Scientist: The target is regulatory protein RecX from a Flavobacteriales bacterium.

Target sequence: MSFPQKKISVDEAIIKARTFCNYRDRCHKEVKDKLYGLGLWKNEVDQVMMQMMDEDLLNEERYARSFARGYFRTKRWGKIKIRYELQSKQIHSSLIQTALTEIDEDEYQQTIKHLIQKKLGLLKGEKSMSKKQKVVNYLMQKGYQFGDFKRELSEALNEKP

Starting minibinder: MTAQEKRNARLEAKLDKLERMWIALNVMKSFARDAGDSEREERLRKAADKAFSKMGKTVMQIS

Modelled complex:
């Protein structure tokens, strides 16, 4: 019988996993993928992952919280985009909900206001309906929910007859 | 409630359904990419773009 992939010992895998996790926080999927790529079997992967959790080098809540705060602050992603990116990493929905609490609600609303004003400034000379459509699409693509920005957008567009 | 408020509530409910669909399609697209299934990834990308387009149209109907 041949092995499908390169195989190393559990002890060697632990050393590699420590390096991997020490470089930055990892989600469970990342560590599992790395360990399977080293040729480990399921029970060996489980063993190494439990060791990383025991050493507090692997903590999915810490990863998810840092992800949410980081991408909100650096990329100004809205909660919807952060949510589905964490879902794509196979993080449980209850943990995603916890991670989203890292985003201060006042800061979130101020960010929406800023993004609206900045985007409108780039659309000077365009018709009002065209500006509205472009700002809506921009915010939704960044992961902002319409219900969270509709009042601020209406005010910024001065929607009067 | 006014007729306009009732219509807007229906449109917001439609938007919410489209948003959940858009999210699900993006997650499925990511899974297809991870599996190396580029044909399925491309189909899911197109479906997600279509859902997003419908979201934008729905928002513009809310008065």
């Amino acid at each position: 019988m041949s092995f499908p992939q390169k195989k190393i010992s559990v002890d060697e895998a632990i050393i590699k996993a420590r390096t991997f996790c020490n470089y930055r926080d990892r989600c469970h999927k990342e560590v599992k993928d790395k360990l399977y790529g080293l040729g480990l079997w399921k029970n060996e992967v489980d063993q190494v992952m439990m060791q990383m959790m025991d050493e507090d080098l692997l903590n999915e809540e810490r990863y998810a919280r840092s992800f949410a705060r980081g991408y909100f602050r650096t990329k100004r992603w809205g909660k919807i985009k952060i949510r589905y990116e964490l879902q794509s990493k196979q993080i449980h929905s209850s943990l995603i909900q916890t991670a989203l609490t890292e985003i201060d609600e006042d800061e979130y609303q101020q960010t929406i206001k800023h993004l609206i004003q900045k985007k409108l400034g780039l659309l000077k000379g365009e018709k009002s309906m065209s500006k509205k459509q472009k700002v809506v699409n921009y915010l939704m693509q960044k992961g902002y929910q319409f219900g969270d920005f509709k009042r601020e957008l209406s005010e910024a567009l001065n929607e009067k007859p | 409630m006014t007729a306009q408020e009732k219509r807007n509530a229906r449109l917001e409910a439609k938007l919410d359904k489209l948003e959940r669909m858009w999210i699900a399609l993006n997650v499925m697209k990511s899974f297809a990419r991870d599996a190396g299934d580029s044909e399925r990834e491309e189909r899911l990308r197109k479906a997600a773009d279509k859902a997003f387009s419908k979201m934008g149209k729905t928002v513009m109907q809310i008065s």

Colleague: Every structure and binding outcome here is computed, not measured.

Scientist: The first trial is G56V, in the binder's second helix, where glycine only grazes the target's Asn137 and Met140. Which direction does predicted binding move?

Colleague: Upward, so this becomes the template, the design that further mutations build on. Valine lightly touches target Gln133, Val136 and Asn137, while binder Trp22 gains target Ile80 and binder Val59 gains target Met140. A small hydrophobic side chain probably fills space that glycine leaves empty.

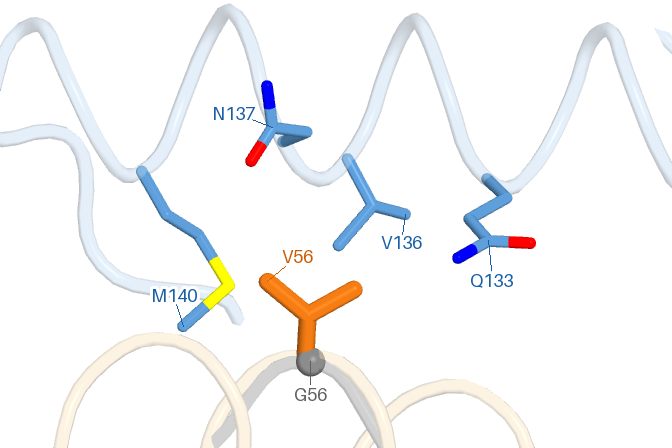
G56V, with the old residue gray, the new orange, and target Gln133, Val136, Asn137 and Met140 blue. The close-ups each come from a single predicted structure, whose polar contacts are dashed; a bond that most other predictions lack is treated as absent in the text.

Scientist: Binder Met60 rests against target Met129, Lys132 and Gln133. Does M60K make a weaker predicted binder?

Colleague: Yes, much weaker, with no reliable placement on the target. Lysine likely sacrifices hydrophobic packing and brings a positive charge beside target Lys132.

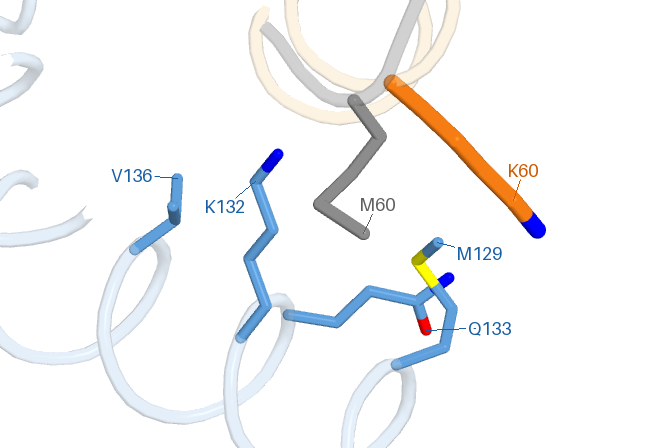
M60K beside target Met129, Lys132, Gln133 and Val136.

Scientist: Next come E19H, F31Y and I62M. On the target, the glutamate touches Ile80 and hydrogen-bonds to Gln145, the phenylalanine meets Ser88 and Gln90, and the isoleucine meets Phe146. Is modelled binding lower or higher?

Colleague: Far lower. All three replacements keep their packing partners, but the hydrogen bond disappears. The contacts alone don't explain so large a drop.

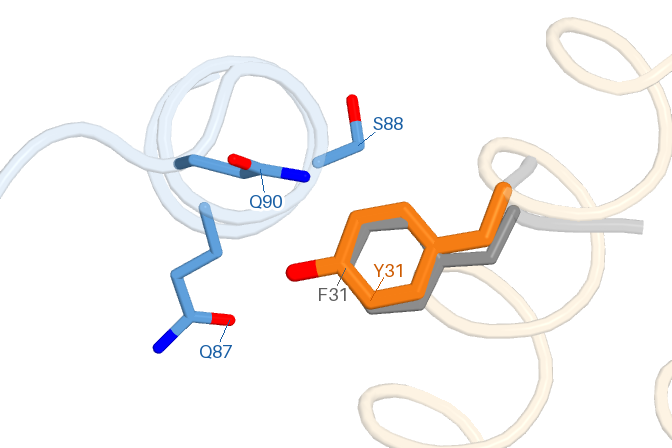
F31Y beside target Gln87, Ser88 and Gln90.

Scientist: L15P, D34N and F52R change a leucine on target Phe146, an aspartate salt-bridged to target Lys29, and a phenylalanine on target Asn137, Met140 and Gln141. Gain, loss, or wash?

Colleague: A large predicted loss. Arginine hydrogen-bonds to target Asn137, and binder Arg33 pairs with target Glu85, but proline makes no lasting contact and the salt bridges to target Lys29 and Lys150 vanish. Proline may distort the first helix, though its effect isn't isolated.

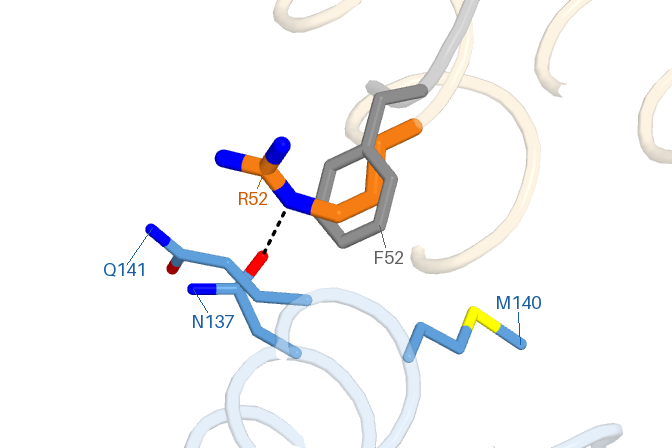
F52R beside target Asn137, Met140 and Gln141.

Scientist: E19G removes the side chain bonded to target Gln145, N26Q alters a contact with target Tyr84, and F52L replaces the ring on target Met140. Does that hurt or help?

Colleague: Neither, in the predictions, so the template stays. Glycine loses contact, glutamine keeps target Tyr84, and leucine holds target Met140 and Gln141. Binder Val56 settles against target Val136 and Asn137, perhaps offsetting the lost bond.

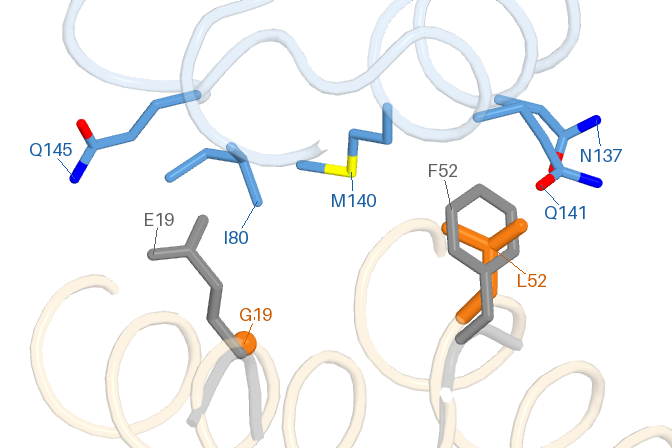
F52L and E19G with target Ile80, Asn137, Met140, Gln141 and Gln145.

Scientist: E19L, M55V and V56L replace the partners of target Gln145, Met140 and, loosely, Val136. How is the computed favourability of binding affected?

Colleague: It goes down sharply. Binder Leu19 and Val55 touch target Met140, and binder Leu56 meets target Val136 and Asn137. However, the hydrogen bond goes, and binder positions 19 and 22 both leave target Ile80, suggesting a poorer fit for the first helix.

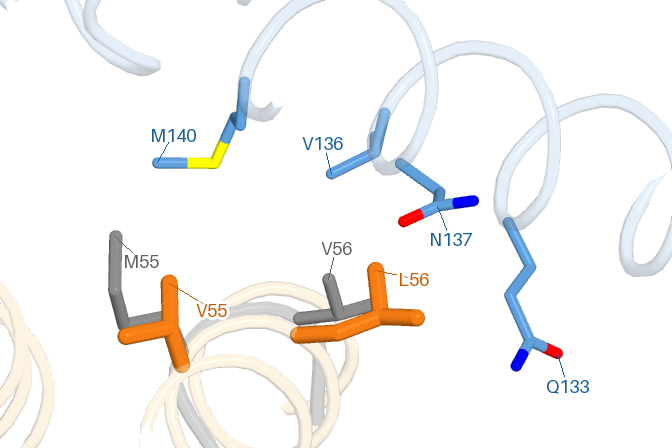
V56L and M55V beside target Gln133, Val136, Asn137 and Met140.

Scientist: Binder Glu12 forms a salt bridge with target Lys150, binder Arg33 has no stable partner, and binder Phe52 covers target Asn137, Met140 and Gln141. Which way does predicted binding move with E12W, R33H and F52L?

Colleague: Upward, and all three enter the template. Tryptophan lies against target Phe146, Gly147 and Lys150, while histidine stays unengaged. Leucine keeps target Met140 and Gln141, and binder Val56 again packs closer. The broad tryptophan ring plausibly offers more than an exposed salt bridge, but no single mutation can take the credit.

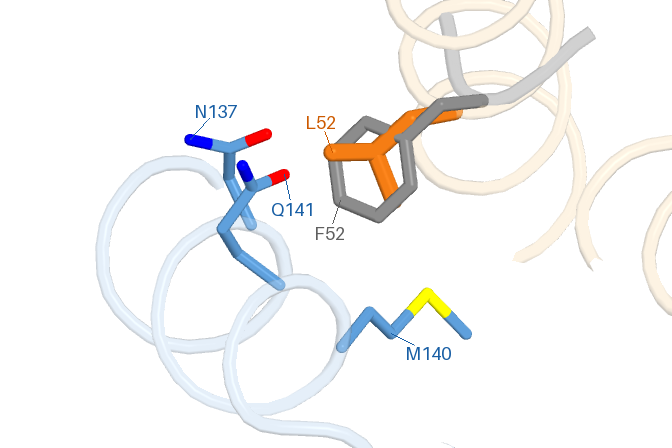
F52L with target Asn137, Met140 and Gln141.

Scientist: Does F31Q, replacing the ring on target Ser88 and Gln90, weaken expected binding?

Colleague: No, it comes out about equivalent and isn't kept. Glutamine retains target Ser88, and binder Ser30 hydrogen-bonds to target Glu85. That may balance losses elsewhere, including the salt bridge to target Lys29.

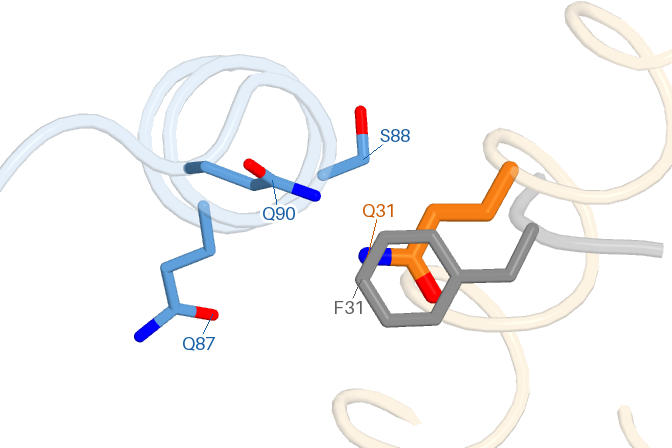
F31Q beside target Gln87, Ser88 and Gln90.

Scientist: E19F, I23L and F31Y all sit in the first helix, changing contacts with target Gln145, Ile80, Tyr84, Ser88 and Gln90. Is predicted binding lower or higher?

Colleague: Much lower, and no dependable complex emerges. Both trials containing F31Y fare badly, so its extra hydroxyl may fit poorly, but each includes other mutations.

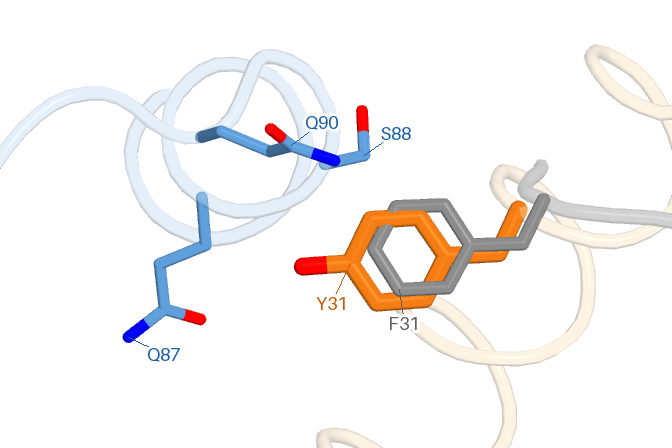
F31Y with target Gln87, Ser88 and Gln90.

Scientist: A quick check on E19Q, L52I and I62V, whose original residues meet target Gln145, Met140 and Phe146, respectively: gain, loss, or wash?

Colleague: A heavy computed loss, leaving the binder's position uncertain. These mutations look conservative, but removing a charge, moving a branch toward the backbone and shortening a side chain may together spoil the fit.

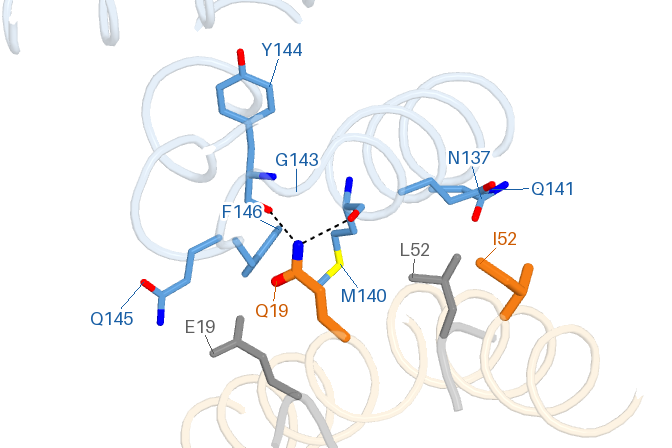
E19Q and L52I near target Asn137, Met140, Gln141, Gln145 and Phe146.

Scientist: Binder Leu15 touches target Phe146, binder Ile23 spans target Ile80 and Tyr84, and binder Met55 meets target Met140. Do L15F, I23V and M55Q hurt or help?

Colleague: They hurt predicted binding badly. Phenylalanine shifts to target Met140, which glutamine also touches, and valine only skims its neighbours. Binder Glu19 loses its hydrogen bond too. Looser hydrophobic packing along the first helix is a likely contributor.

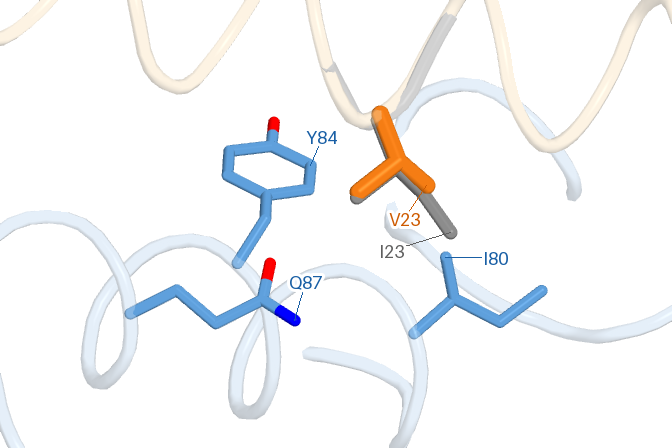
I23V beside target Ile80, Tyr84 and Gln87.

Scientist: I23V and V27T alter two residues on target Tyr84, while V56M replaces the valine on target Val136 and Asn137. What happens to the modelled favourability of binding?

Colleague: It falls steeply, with no trustworthy arrangement to inspect. Possibly the target's tyrosine loses hydrophobic cover, or methionine crowds a space suited to valine.

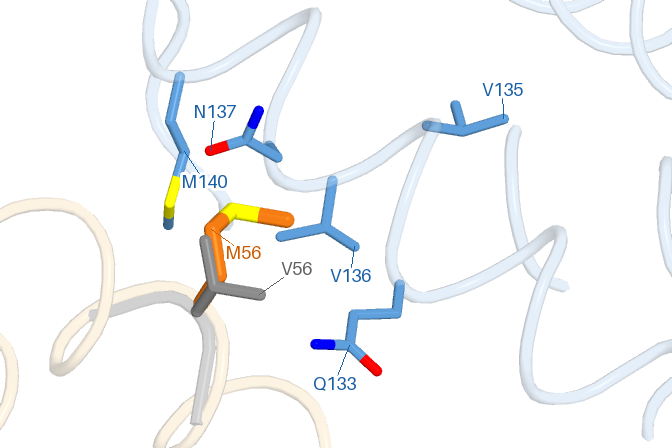
V56M overlaid on the template's pose, near target Gln133, Val136, Asn137 and Met140.

Scientist: Next are S30A, V59A and M60P. On the target, the serine brushes Ser88, the valine meets Val136, Met140 and Phe146, and the methionine meets Met129, Lys132 and Gln133. Where does predicted binding go?

Colleague: Downward. Binder Ala30 still hardly reaches the target, binder Ala59 keeps only target Phe146, and proline keeps only target Lys132. Losing methionine's reach and straining the helix end could both matter.

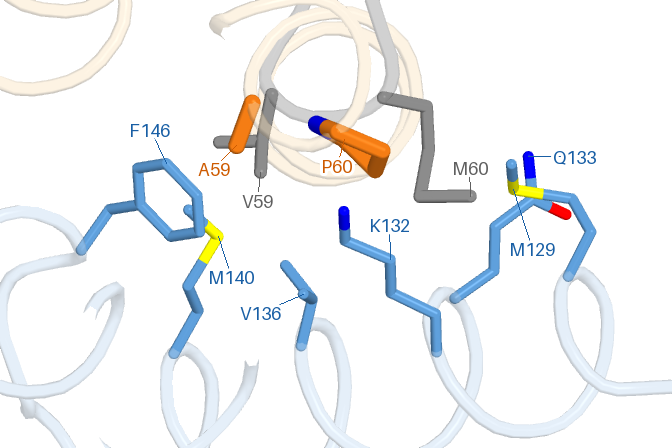
M60P and V59A with target Met129, Lys132, Gln133, Val136, Met140 and Phe146.

Scientist: Binder Gln4, early in the first helix, has no persistent target contact. Does Q4R make a weaker binder?

Colleague: Not weaker, just equivalent in the predictions, so the template stands. Arginine finds no partner either, presumably because it sits too far away.

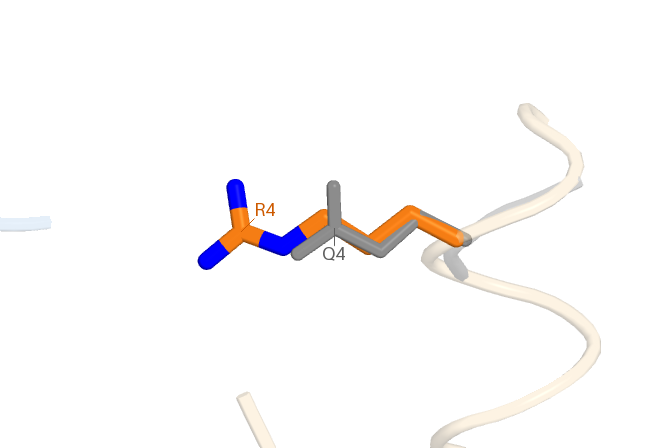
Q4R, with no target residue close enough to draw.

Scientist: Binder Trp22 lies against target Ile80, Tyr84 and Gln141. Is computed binding lower or higher after W22F?

Colleague: Essentially the same, and tryptophan stays. Phenylalanine only brushes target Tyr84 and Met140, so the larger ring's contacts may contribute less than they appear to.

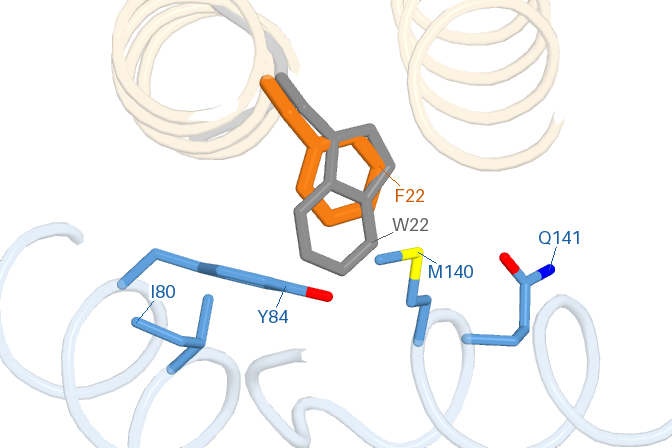
W22F beside target Ile80, Tyr84, Met140 and Gln141.

Scientist: L15H, F31V and L52Y change the residues on target Phe146, on target Ser88 and Gln90, and on target Met140 and Gln141. Gain, loss, or wash?

Colleague: A large predicted loss, without a convincing bound structure. A more polar residue at 15, a shorter one at 31 and a bulkier one at 52 could each disturb packing.

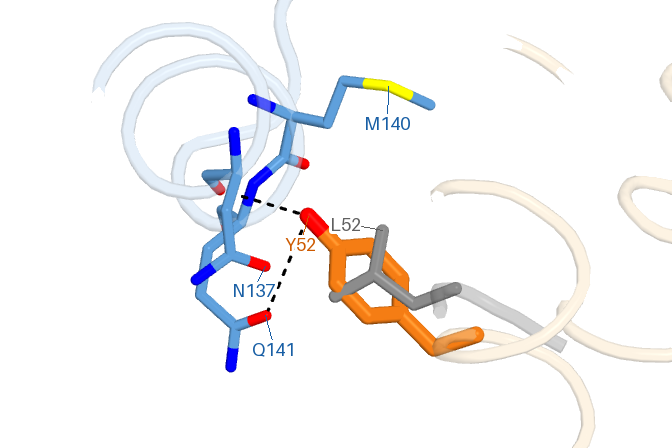
L52Y beside target Asn137, Met140 and Gln141.

Scientist: E19I replaces the partner of target Gln145, I23V shortens the residue across target Ile80 and Tyr84, and L52F puts a ring back on target Met140 and Gln141. Does this hurt or help?

Colleague: It hurts modelled binding. On the target, isoleucine touches only Ile80 and valine only Tyr84. Phenylalanine regains target Asn137, but binder Val56 loses target Val136. Every trial containing I23V does worse, which hints that isoleucine's extra carbon matters, though the mutation never appears alone.

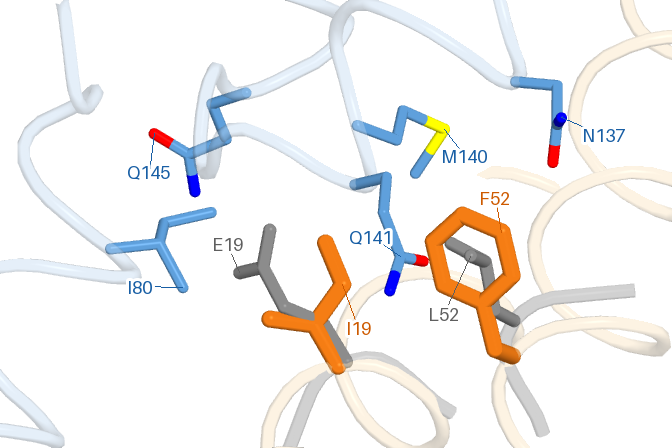
L52F and E19I with target Ile80, Asn137, Met140, Gln141 and Gln145.

Scientist: Binder Ser30 grazes target Ser88, binder His33 is unengaged, and binder Val59 meets target Val136, Met140 and Phe146. How do S30L, H33R and V59A affect the predicted favourability of binding?

Colleague: It goes up, and all three join the template. Leucine reaches target Tyr84, Glu85 and Ser88, arginine has no steady partner, and alanine keeps target Phe146. Leucine's added packing is the likeliest explanation, since neither serine nor alanine reaches that far, though it isn't tested alone.

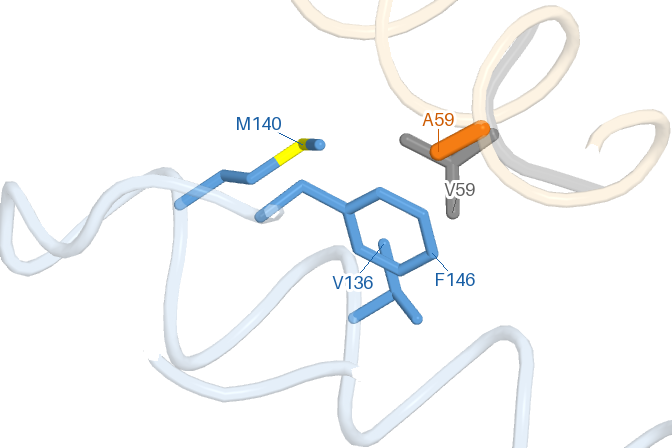
V59A beside target Val136, Met140 and Phe146.

Scientist: Which design is best overall?

Colleague: This last template, which is predicted to bind far better than the start. It carries E12W, S30L, F52L, G56V and V59A, with position 33 back to arginine.

Final sequence: MTAQEKRNARLWAKLDKLERMWIALNVMKLFARDAGDSEREERLRKAADKALSKMVKTAMQIS

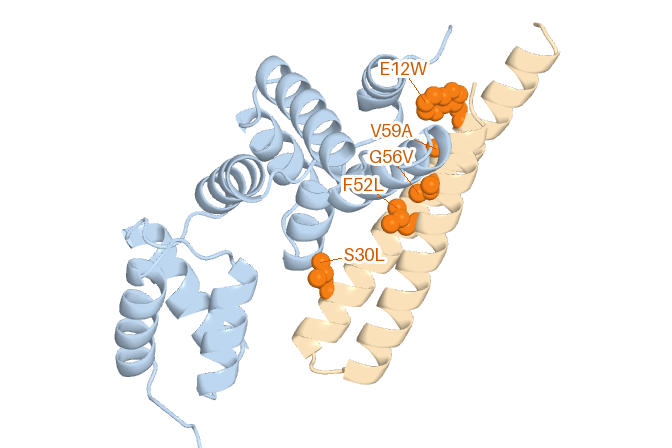
The final complex, with the target pale blue, the binder pale orange, and side chains that differ from the start as orange spheres.

Scientist: So what does this target want from a binder?

Colleague: The predictions favour hydrophobic packing from both helices. On the first, that means tryptophan at 12 and leucine at 15 around target Phe146, with isoleucine at 23, valine at 27 and leucine at 30 along target Tyr84. Binder Glu19 and Asp34 add polar links to target Gln145 and Lys29, although each link disappears in one trial without a net cost.

On the second helix, they favour leucine at 52 and methionine at 55 against target Met140, a compact valine at 56, and methionine at 60 beside target Met129. Alanine at 59, phenylalanine at 22 and glutamine at 31 appear tolerated.

The clearest thing to avoid is lysine at 60. Less certainly, because these come in combined trials, the predictions disfavour helix prolines, tyrosine at 31, a shorter side chain at 23, and leucine or methionine at 56.